# Designing a minibinder for a YbaK domain protein

The target is a YbaK/aminoacyl-tRNA synthetase-associated domain-containing protein from Actinomycetes.

Target sequence: MSTPAIEAAAAAGIPHEVVRHGPVSSVEEAARVQGVEVRDLVKTLVVRRAEGEYLFVLVPGDRSISWPKLRTLLGVNRLSMPDAATAKDATGYERGTITPFGSATAWPVIADERTRGRTISLGAGERGLGLRVAADAAIKALSGTFADVTD

Starting minibinder: SEALENLVEMIRNDPFIFYEEEESKEENEAFKQVKKVLKKKLKLAKKGKVSVDEIQNEVFNILKKYAKKMGLSINTKEAKRHIKRMLKDYLKQ

This is the structural model for those sequences.
């Protein structure tokens, strides 16, 4: 069983574990079956910086994007979250499965500072499928950065 | 507005409300209703005419109705807490 995300992680040569699970009824259950804390179920959010220009923001499962912090970091006045159809066009992934690994375009990656030093679970391109990785290795492989971008 | 659209998408993507929820006609309709409530009521809240709790309860009730229709679980305490927090953050911007 493989997805573009799993293939990309393998090609990057980073230690990773693919976790497949059945339906879950809560974020707490999802964390338990994947062997991580809720804060380490890391959301991959797509952000539009300008028309046709996107980035990935990696957010701990119990936090939300801080739009003021992100605007300040990027030096822009406006940021938006695209709808699911636009996000799929930009990444090749459906909502709920989005991951920076294996994205159709290698958009810039910003991970929230609180993921630094942790083992996290990322989406893997398919519902019920997670990619468990060390955040530091993943962000390095993705040429990403860590920053304080959440509340 | 951009800020309103972002708020709707933040709620839509909050795993404490629904985890990895798939798109559907029913989900789209529920969130159109959420957007209508937010567009109207957040203006009133800025004028002090509607409380954050009233808005939170209306949004949650739409999502609870959707969840019941689809056989989905929704944690009342956590979903309300997350909705309220996002509303407060929106109103402070």

Every structure and binding outcome described here is a computational prediction, not a measurement.

## The binder's loops

Is it correct to say that the E20→P mutant outperforms the starting design in binding the target?

Prediction: No, it underperforms. The binder's E20, in the loop after helix 1, rests against target G96 and forms two hydrogen bonds, one from its backbone to target R127 and one from its side chain to the backbone of target G128. Proline keeps only the G96 contact. It has neither a carboxylate nor a backbone NH, and the missing bonds probably outweigh the new contacts made by binder M10, F16 and Y19. The starting design remains the running best.

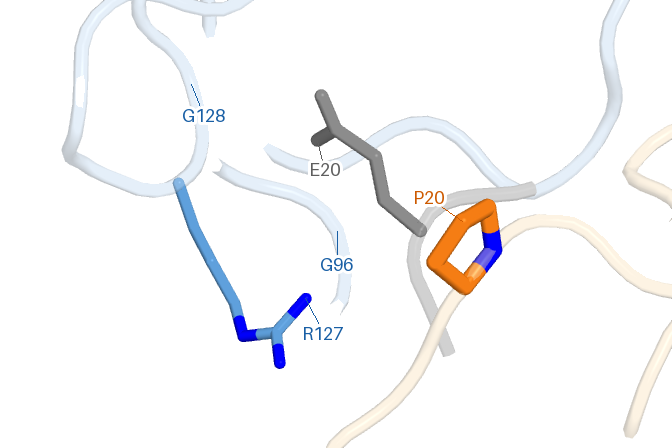
E20→P near target G96, R127 and G128, with the old side chain in gray, the new one in orange and target residues in blue. Only one of the repeated predictions is pictured each time, with dashes for its possible hydrogen bonds; the text goes by what most predictions agree on, which may be fewer bonds.

Would E23→D, further along that loop, make the binder better?

Prediction: Probably not; it looks worse. Binder E23 lies against target A84 and R95 and forms a salt bridge with target R127, though it also sits near the like charge of target E94. Aspartate, one carbon shorter, loses the favorable contacts and keeps the unfavorable neighbor. Binder E20 also loses its hold on the target. Negative charge alone seems insufficient without the reach to use it.

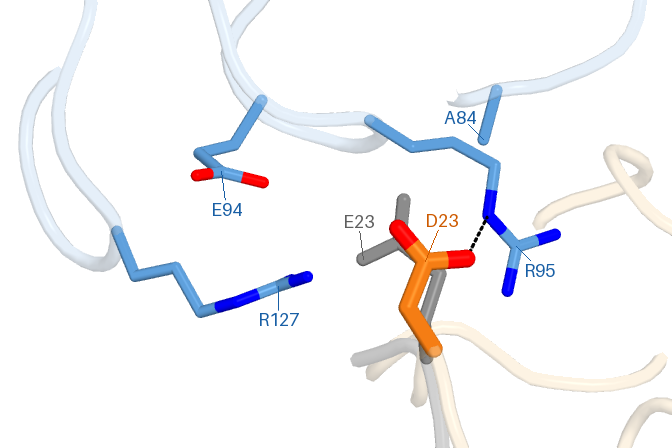
E23→D with target A84, E94, R95 and R127.

Would the binder bind better or worse after E23→Q?

Prediction: Much worse, apparently. Glutamine has glutamate's length and avoids the repulsion from target E94, but it cannot form a salt bridge and only grazes target A84, A85, R95 and R127. Taken with the aspartate mutant, this suggests that the position needs both length and charge, so E23 stays.

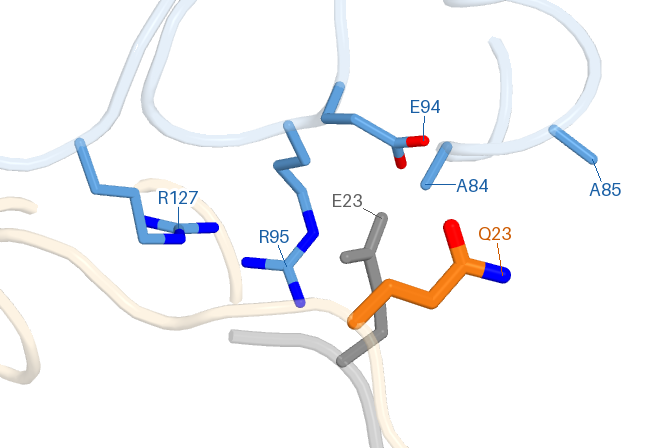
E23→Q with target A84, A85, E94, R95 and R127.

Does S73→I, in another binder loop, outperform the running best?

Prediction: No, it falls far behind. The serine only brushes target S25, whereas isoleucine packs against it. Meanwhile binder P15 loses contact with target V27, and binder E20 with target G96. A nonpolar side chain that branches next to the backbone may sit awkwardly here and disturb the neighboring loop, although the contacts do not account for so large a drop.

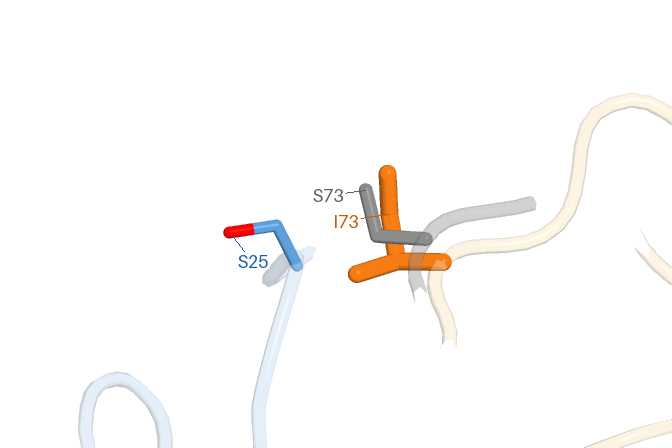
S73→I beside target S25.

Would E21→P, back in the loop after helix 1, improve the binder?

Prediction: Probably not; it looks worse. Binder E21 has little contact with target R95 and R127, and with proline the backbone forms hydrogen bonds to both. Next door, however, binder E20 loses its bond to target G128. Proline's ring restricts the backbone and may pull that neighbor out of position. The mutation also removes an acid near two arginines.

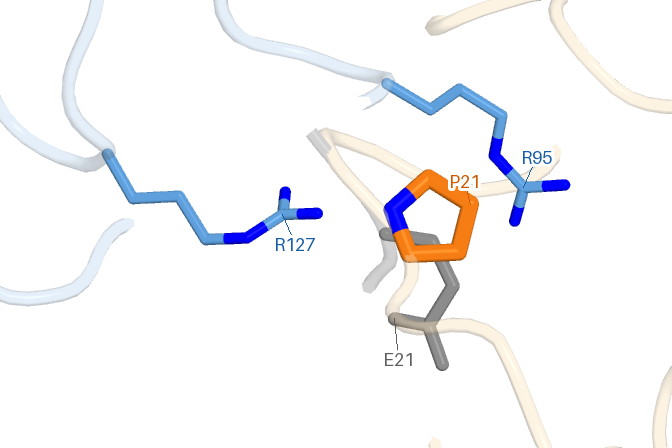
E21→P with target R95 and R127.

## Along helix 1

Would binding be better or worse after E2→W, at the start of the binder's first helix?

Prediction: Much worse. Binder E2 packs against R78 and S80 in a target loop. Tryptophan still touches R78 but trades S80 for target L79. That small rearrangement hardly explains the result. One possibility is that an acid complements the positive R78 better than a bulky, neutral ring does.

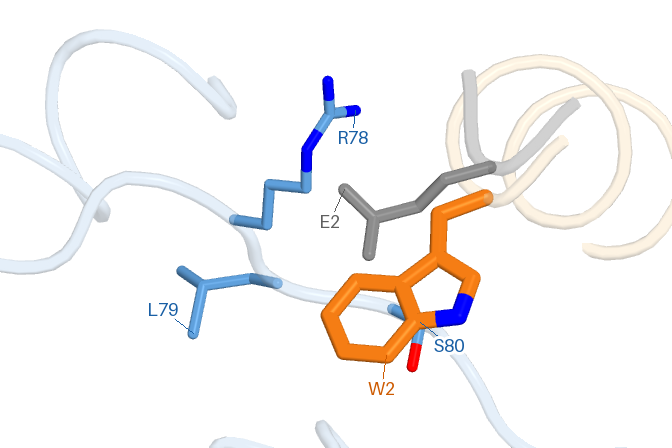
E2→W with target R78, L79 and S80.

Is it correct to say that E9→A, in the same helix, beats the running best?

Prediction: No, it underperforms by a wide margin. Both glutamate and alanine touch target M81, but in the mutant binder N6 loses contact with target S80, and binder E20 with target G96. Alanine suits helices well, so the likelier cost is the loss of a long, charged side chain that helps seat the helix on the target.

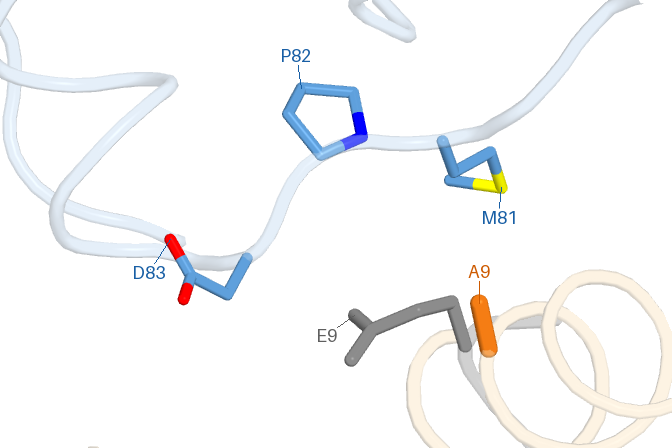
E9→A with target M81, P82 and D83.

Would R12→I, one helical turn on, make the binder better?

Prediction: Probably not; it looks far worse. Binder R12 lies against target R95, bringing two positive charges together, and isoleucine would remove that repulsion. Yet the mutant cannot be placed on the target with any confidence, so there are no reliable new contacts to compare. Arginine's packing, or its role within the binder, may matter more than its charge penalty.

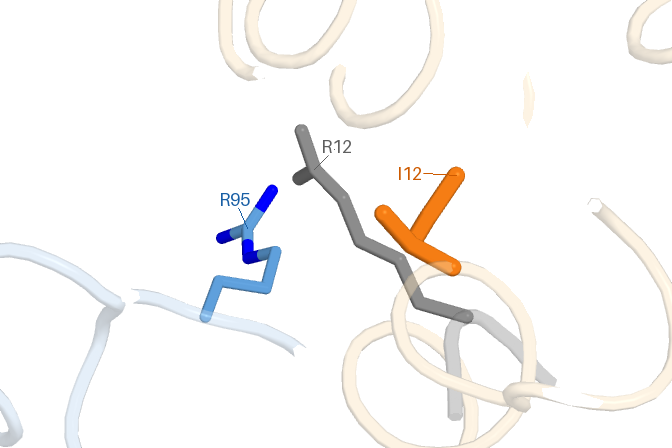
R12→I beside target R95.

## Helices 4 and 2

Would the binder bind better or worse after D89→N, in helix 4?

Prediction: Better. Binder D89 sits near target D151, one negative charge facing another. Asparagine has almost the same shape without the charge and touches D151 only lightly, while binder Q93 gains a contact with target P68. Relief of repulsion is the likely benefit. D89→N is carried forward as the new running best.

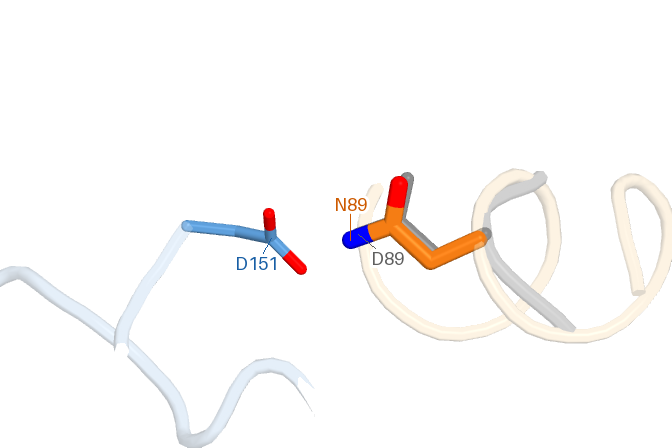
D89→N beside target D151.

Does adding E27→Y, in helix 2, outperform this running best?

Prediction: Yes, it does. Binder E27 forms a salt bridge with target R95, which the tyrosine merely skims. Binder E9 now pairs with R95 instead, binder N13 meets target L45, and binder P15 meets target G61. Some contacts are lost, including those of binder E2 with target R78 and L79. The gain seems to come from this resettling, since the ring itself contributes little contact. The running best now carries D89→N and E27→Y.

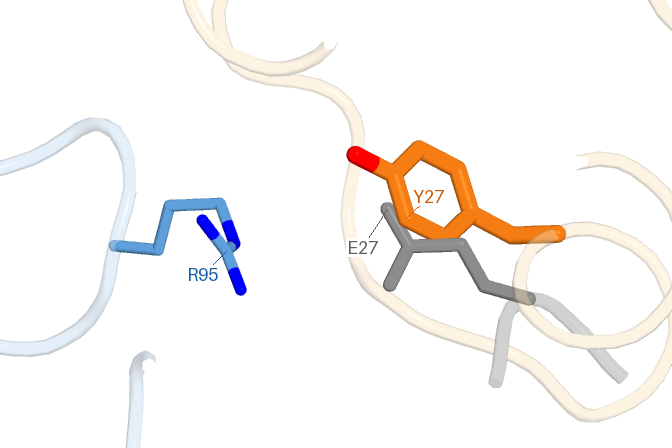
E27→Y beside target R95.

## Helix 1 and the adjoining loop

Would N13→Y, in helix 1, make the binder better?

Prediction: Probably not; it looks unchanged. Binder N13 packs against L45 on a target strand. The larger tyrosine also reaches target M81 and R95, and binder M10 gains contacts with target L45, S64 and I65. However, the salt bridge between binder E9 and target R95 disappears. The gains and the loss may cancel, and N13 is kept.

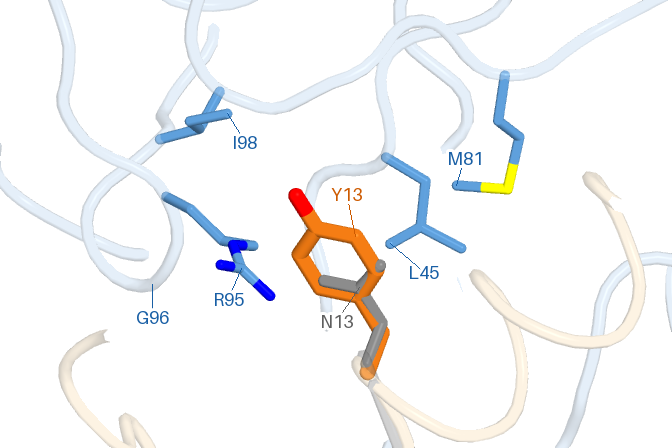
N13→Y with target L45, M81, R95, G96 and I98.

Would binding be better or worse after E20→F?

Prediction: Worse, apparently. Phenylalanine packs against target G96 and R127 as glutamate does, but the hydrogen bonds to target R127 and G128 are gone. Farther away, binder S73 and N75 lose their bonds to target S25 and E28. Proline gave up the same two bonds at position 20, which suggests that packing cannot replace this polar anchor.

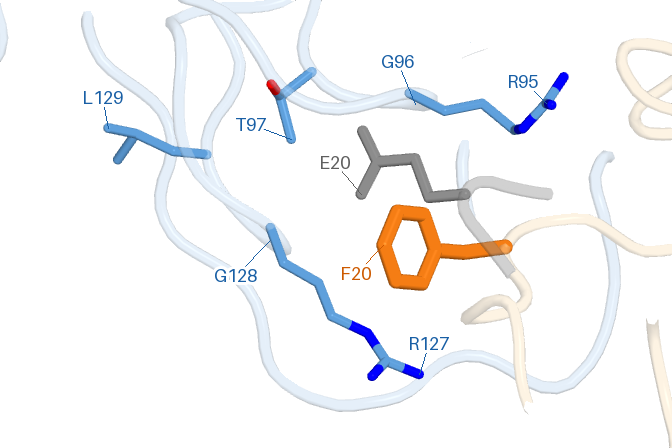
E20→F with target R95, G96, T97, R127, G128 and L129.

Is it correct to say that F16→R, in the same loop, outperforms the running best?

Prediction: No, it underperforms. Binder F16 lies against target V27, V38 and D62. Arginine leaves the two valines for the target's G61 to S64 loop, forming hydrogen bonds with S64 and the backbones of D62 and R63. Binder H82 and R85 lose their contacts with target D62, and binder N75 its bond to target E28. The new polar bonds apparently do not repay these losses and the uncovering of a hydrophobic patch.

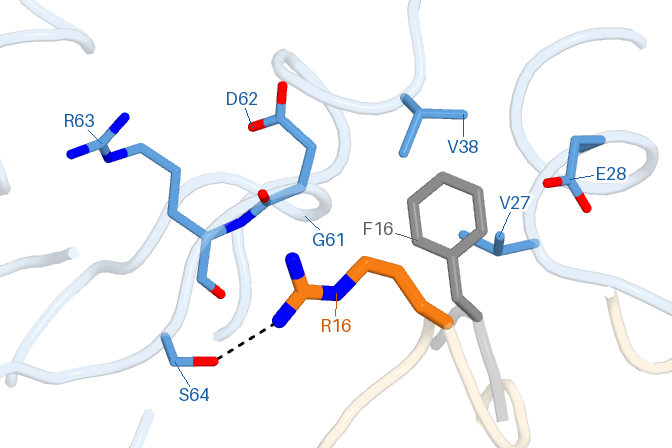
F16→R with target V27, E28, V38, G61, D62, R63 and S64.

## Around the target's V24 to A30 stretch

Would S73→H make the binder better?

Prediction: Probably not; it looks about the same. In the running best, binder S73 forms a backbone-to-backbone hydrogen bond with target S25. Histidine preserves it and adds a contact with target S26, to no clear benefit, so serine stays. Bulk alone therefore seems unlikely to explain the isoleucine result. Branching or hydrophobicity fits better, though isoleucine was tried in the starting design.

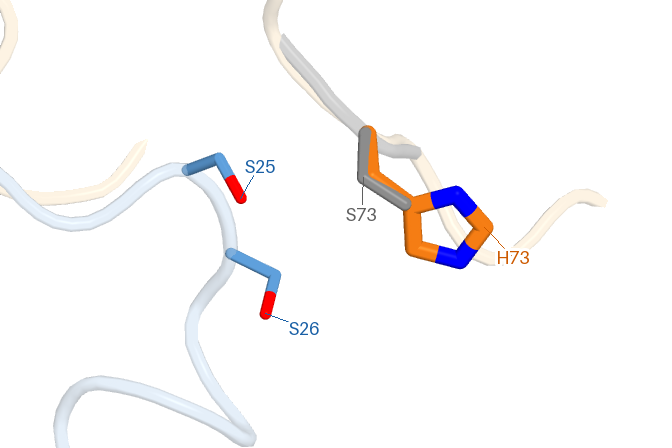
S73→H with target S25 and S26.

Would the binder bind better or worse after P15→V, in the loop after helix 1?

Prediction: Worse. Binder P15 nestles against target V27, K43 and G61. With valine the binder shifts on the target, leaving position 15 with only a glancing contact to target S25. Binder F16 comes away from target V27 and V38, and new contacts from binder E2 to target R78 and L79 do not seem to compensate. Valine's branched shape may fit this loop poorly.

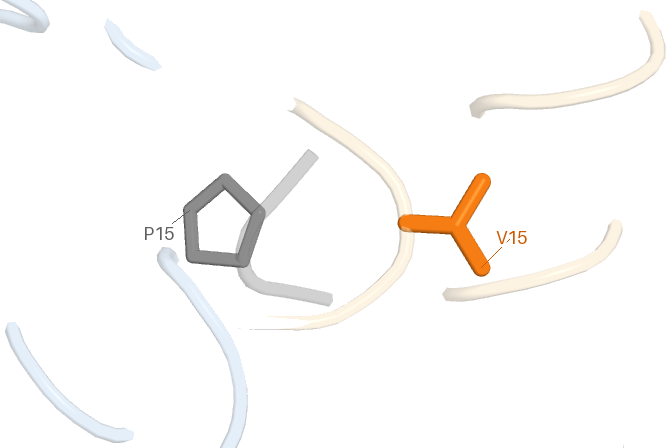
P15→V with the old binder superimposed on the new pose, where no target residue is near enough to be drawn.

Does the Y19→S mutant, altered in the same loop, beat the running best?

Prediction: No, it is far weaker. Binder Y19 covers target V24, V27 and A30 and forms a hydrogen bond with target Q34. Serine also has a hydroxyl, but it is too short for either role and only brushes target G96. Binder E20 loses its bond to target G128 as well. The ring probably both buries the nonpolar patch and steadies the loop.

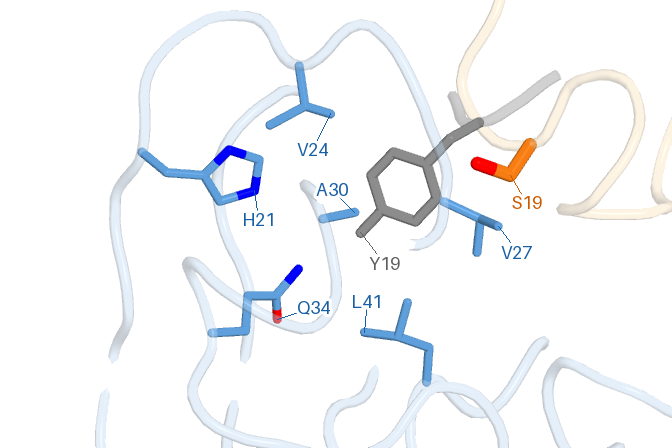
Y19→S with target H21, V24, V27, A30, Q34 and L41.

Would P15→N improve the binder?

Prediction: Probably not; it looks unchanged. Asparagine keeps proline's contacts with target V27 and K43 and loses only the one with target G61. The proline ring thus seems dispensable. Asparagine readily adopts turn conformations that valine disfavors, which could explain the difference between them. With no gain, P15 stays.

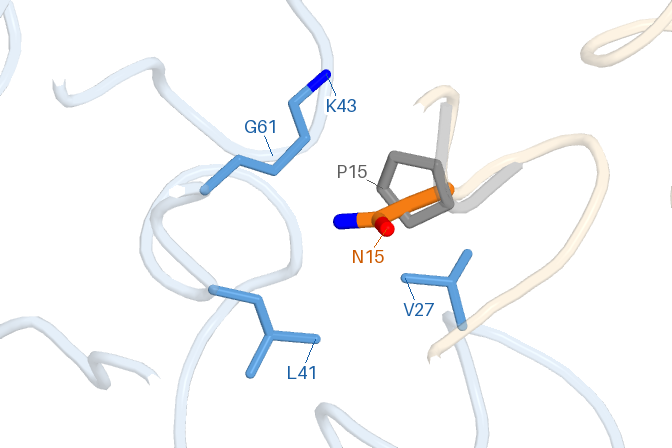
P15→N with target V27, L41, K43 and G61.

## Facing the target's R78 to M81 loop

Would binding be better or worse after N6→D, in helix 1?

Prediction: Neither; it should be similar. Binder N6 packs against target W67 and S80 and forms hydrogen bonds with the backbones of target L79 and M81. Aspartate keeps the S80 and M81 interactions, gives up W67 and L79, and adds a salt bridge with target R78. The exchange appears even, and N6 is retained.

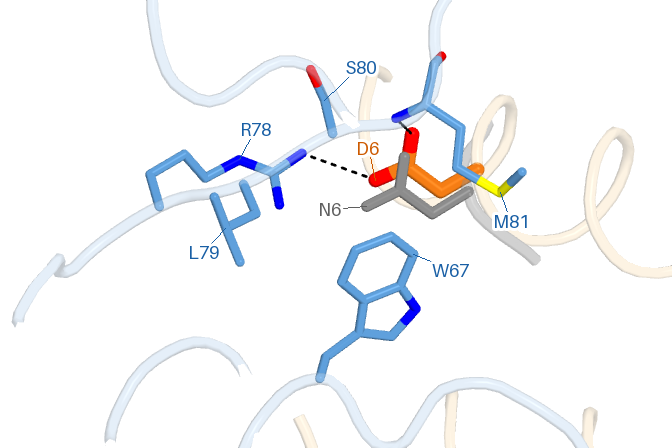
N6→D with target W67, R78, L79, S80 and M81.

## What this target wants from a binder

The best design overall carries D89→N and E27→Y. It is predicted to bind far better than the starting design, with a confidently modelled interface.

Final minibinder: SEALENLVEMIRNDPFIFYEEEESKEYNEAFKQVKKVLKKKLKLAKKGKVSVDEIQNEVFNILKKYAKKMGLSINTKEAKRHIKRMLKNYLKQ

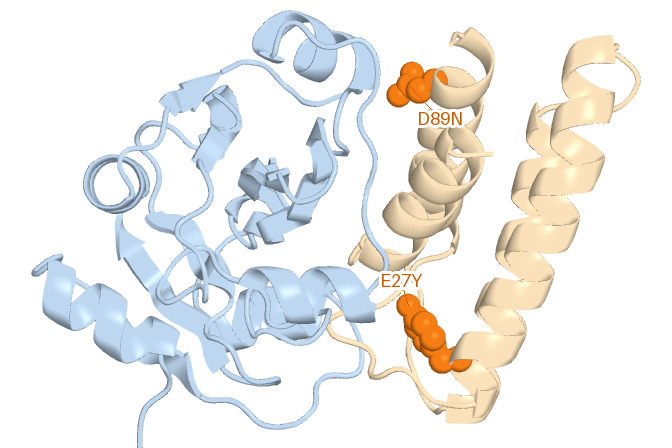
The whole final complex, with the target in pale blue, the binder in pale orange and the side chains that differ from the start as orange spheres.

The predictions favor a binder loop that combines aromatic packing with well-placed acids. Binder F16 and Y19 cover the nonpolar surface around target V27, and Y19 also reaches target Q34. Binder E20 supplies hydrogen bonds to target R127 and G128. Position 23 favors a full-length glutamate, which pairs with target R95 in the final model.

In binder helix 1, the predictions favor glutamates at positions 2 and 9, which end up paired with target R78 and R95, and they favor keeping R12 despite its nearness to target R95. Opposite target D151, a neutral amide at binder position 89 is preferred to an acid, and it forms a hydrogen bond there in the final model. Tyrosine is preferred to glutamate at binder position 27, probably for indirect reasons. There is predicted leeway for aspartate at binder position 6, tyrosine at 13, asparagine at 15 and histidine at 73.

The predictions argue against replacing the binder's two loop aromatics with polar residues, shortening or neutralizing its key glutamates, placing proline at 20 or 21, and introducing valine at 15 or isoleucine at 12 or 73. On this target, a new contact is not expected to help if it displaces the interactions that already hold the binder in place.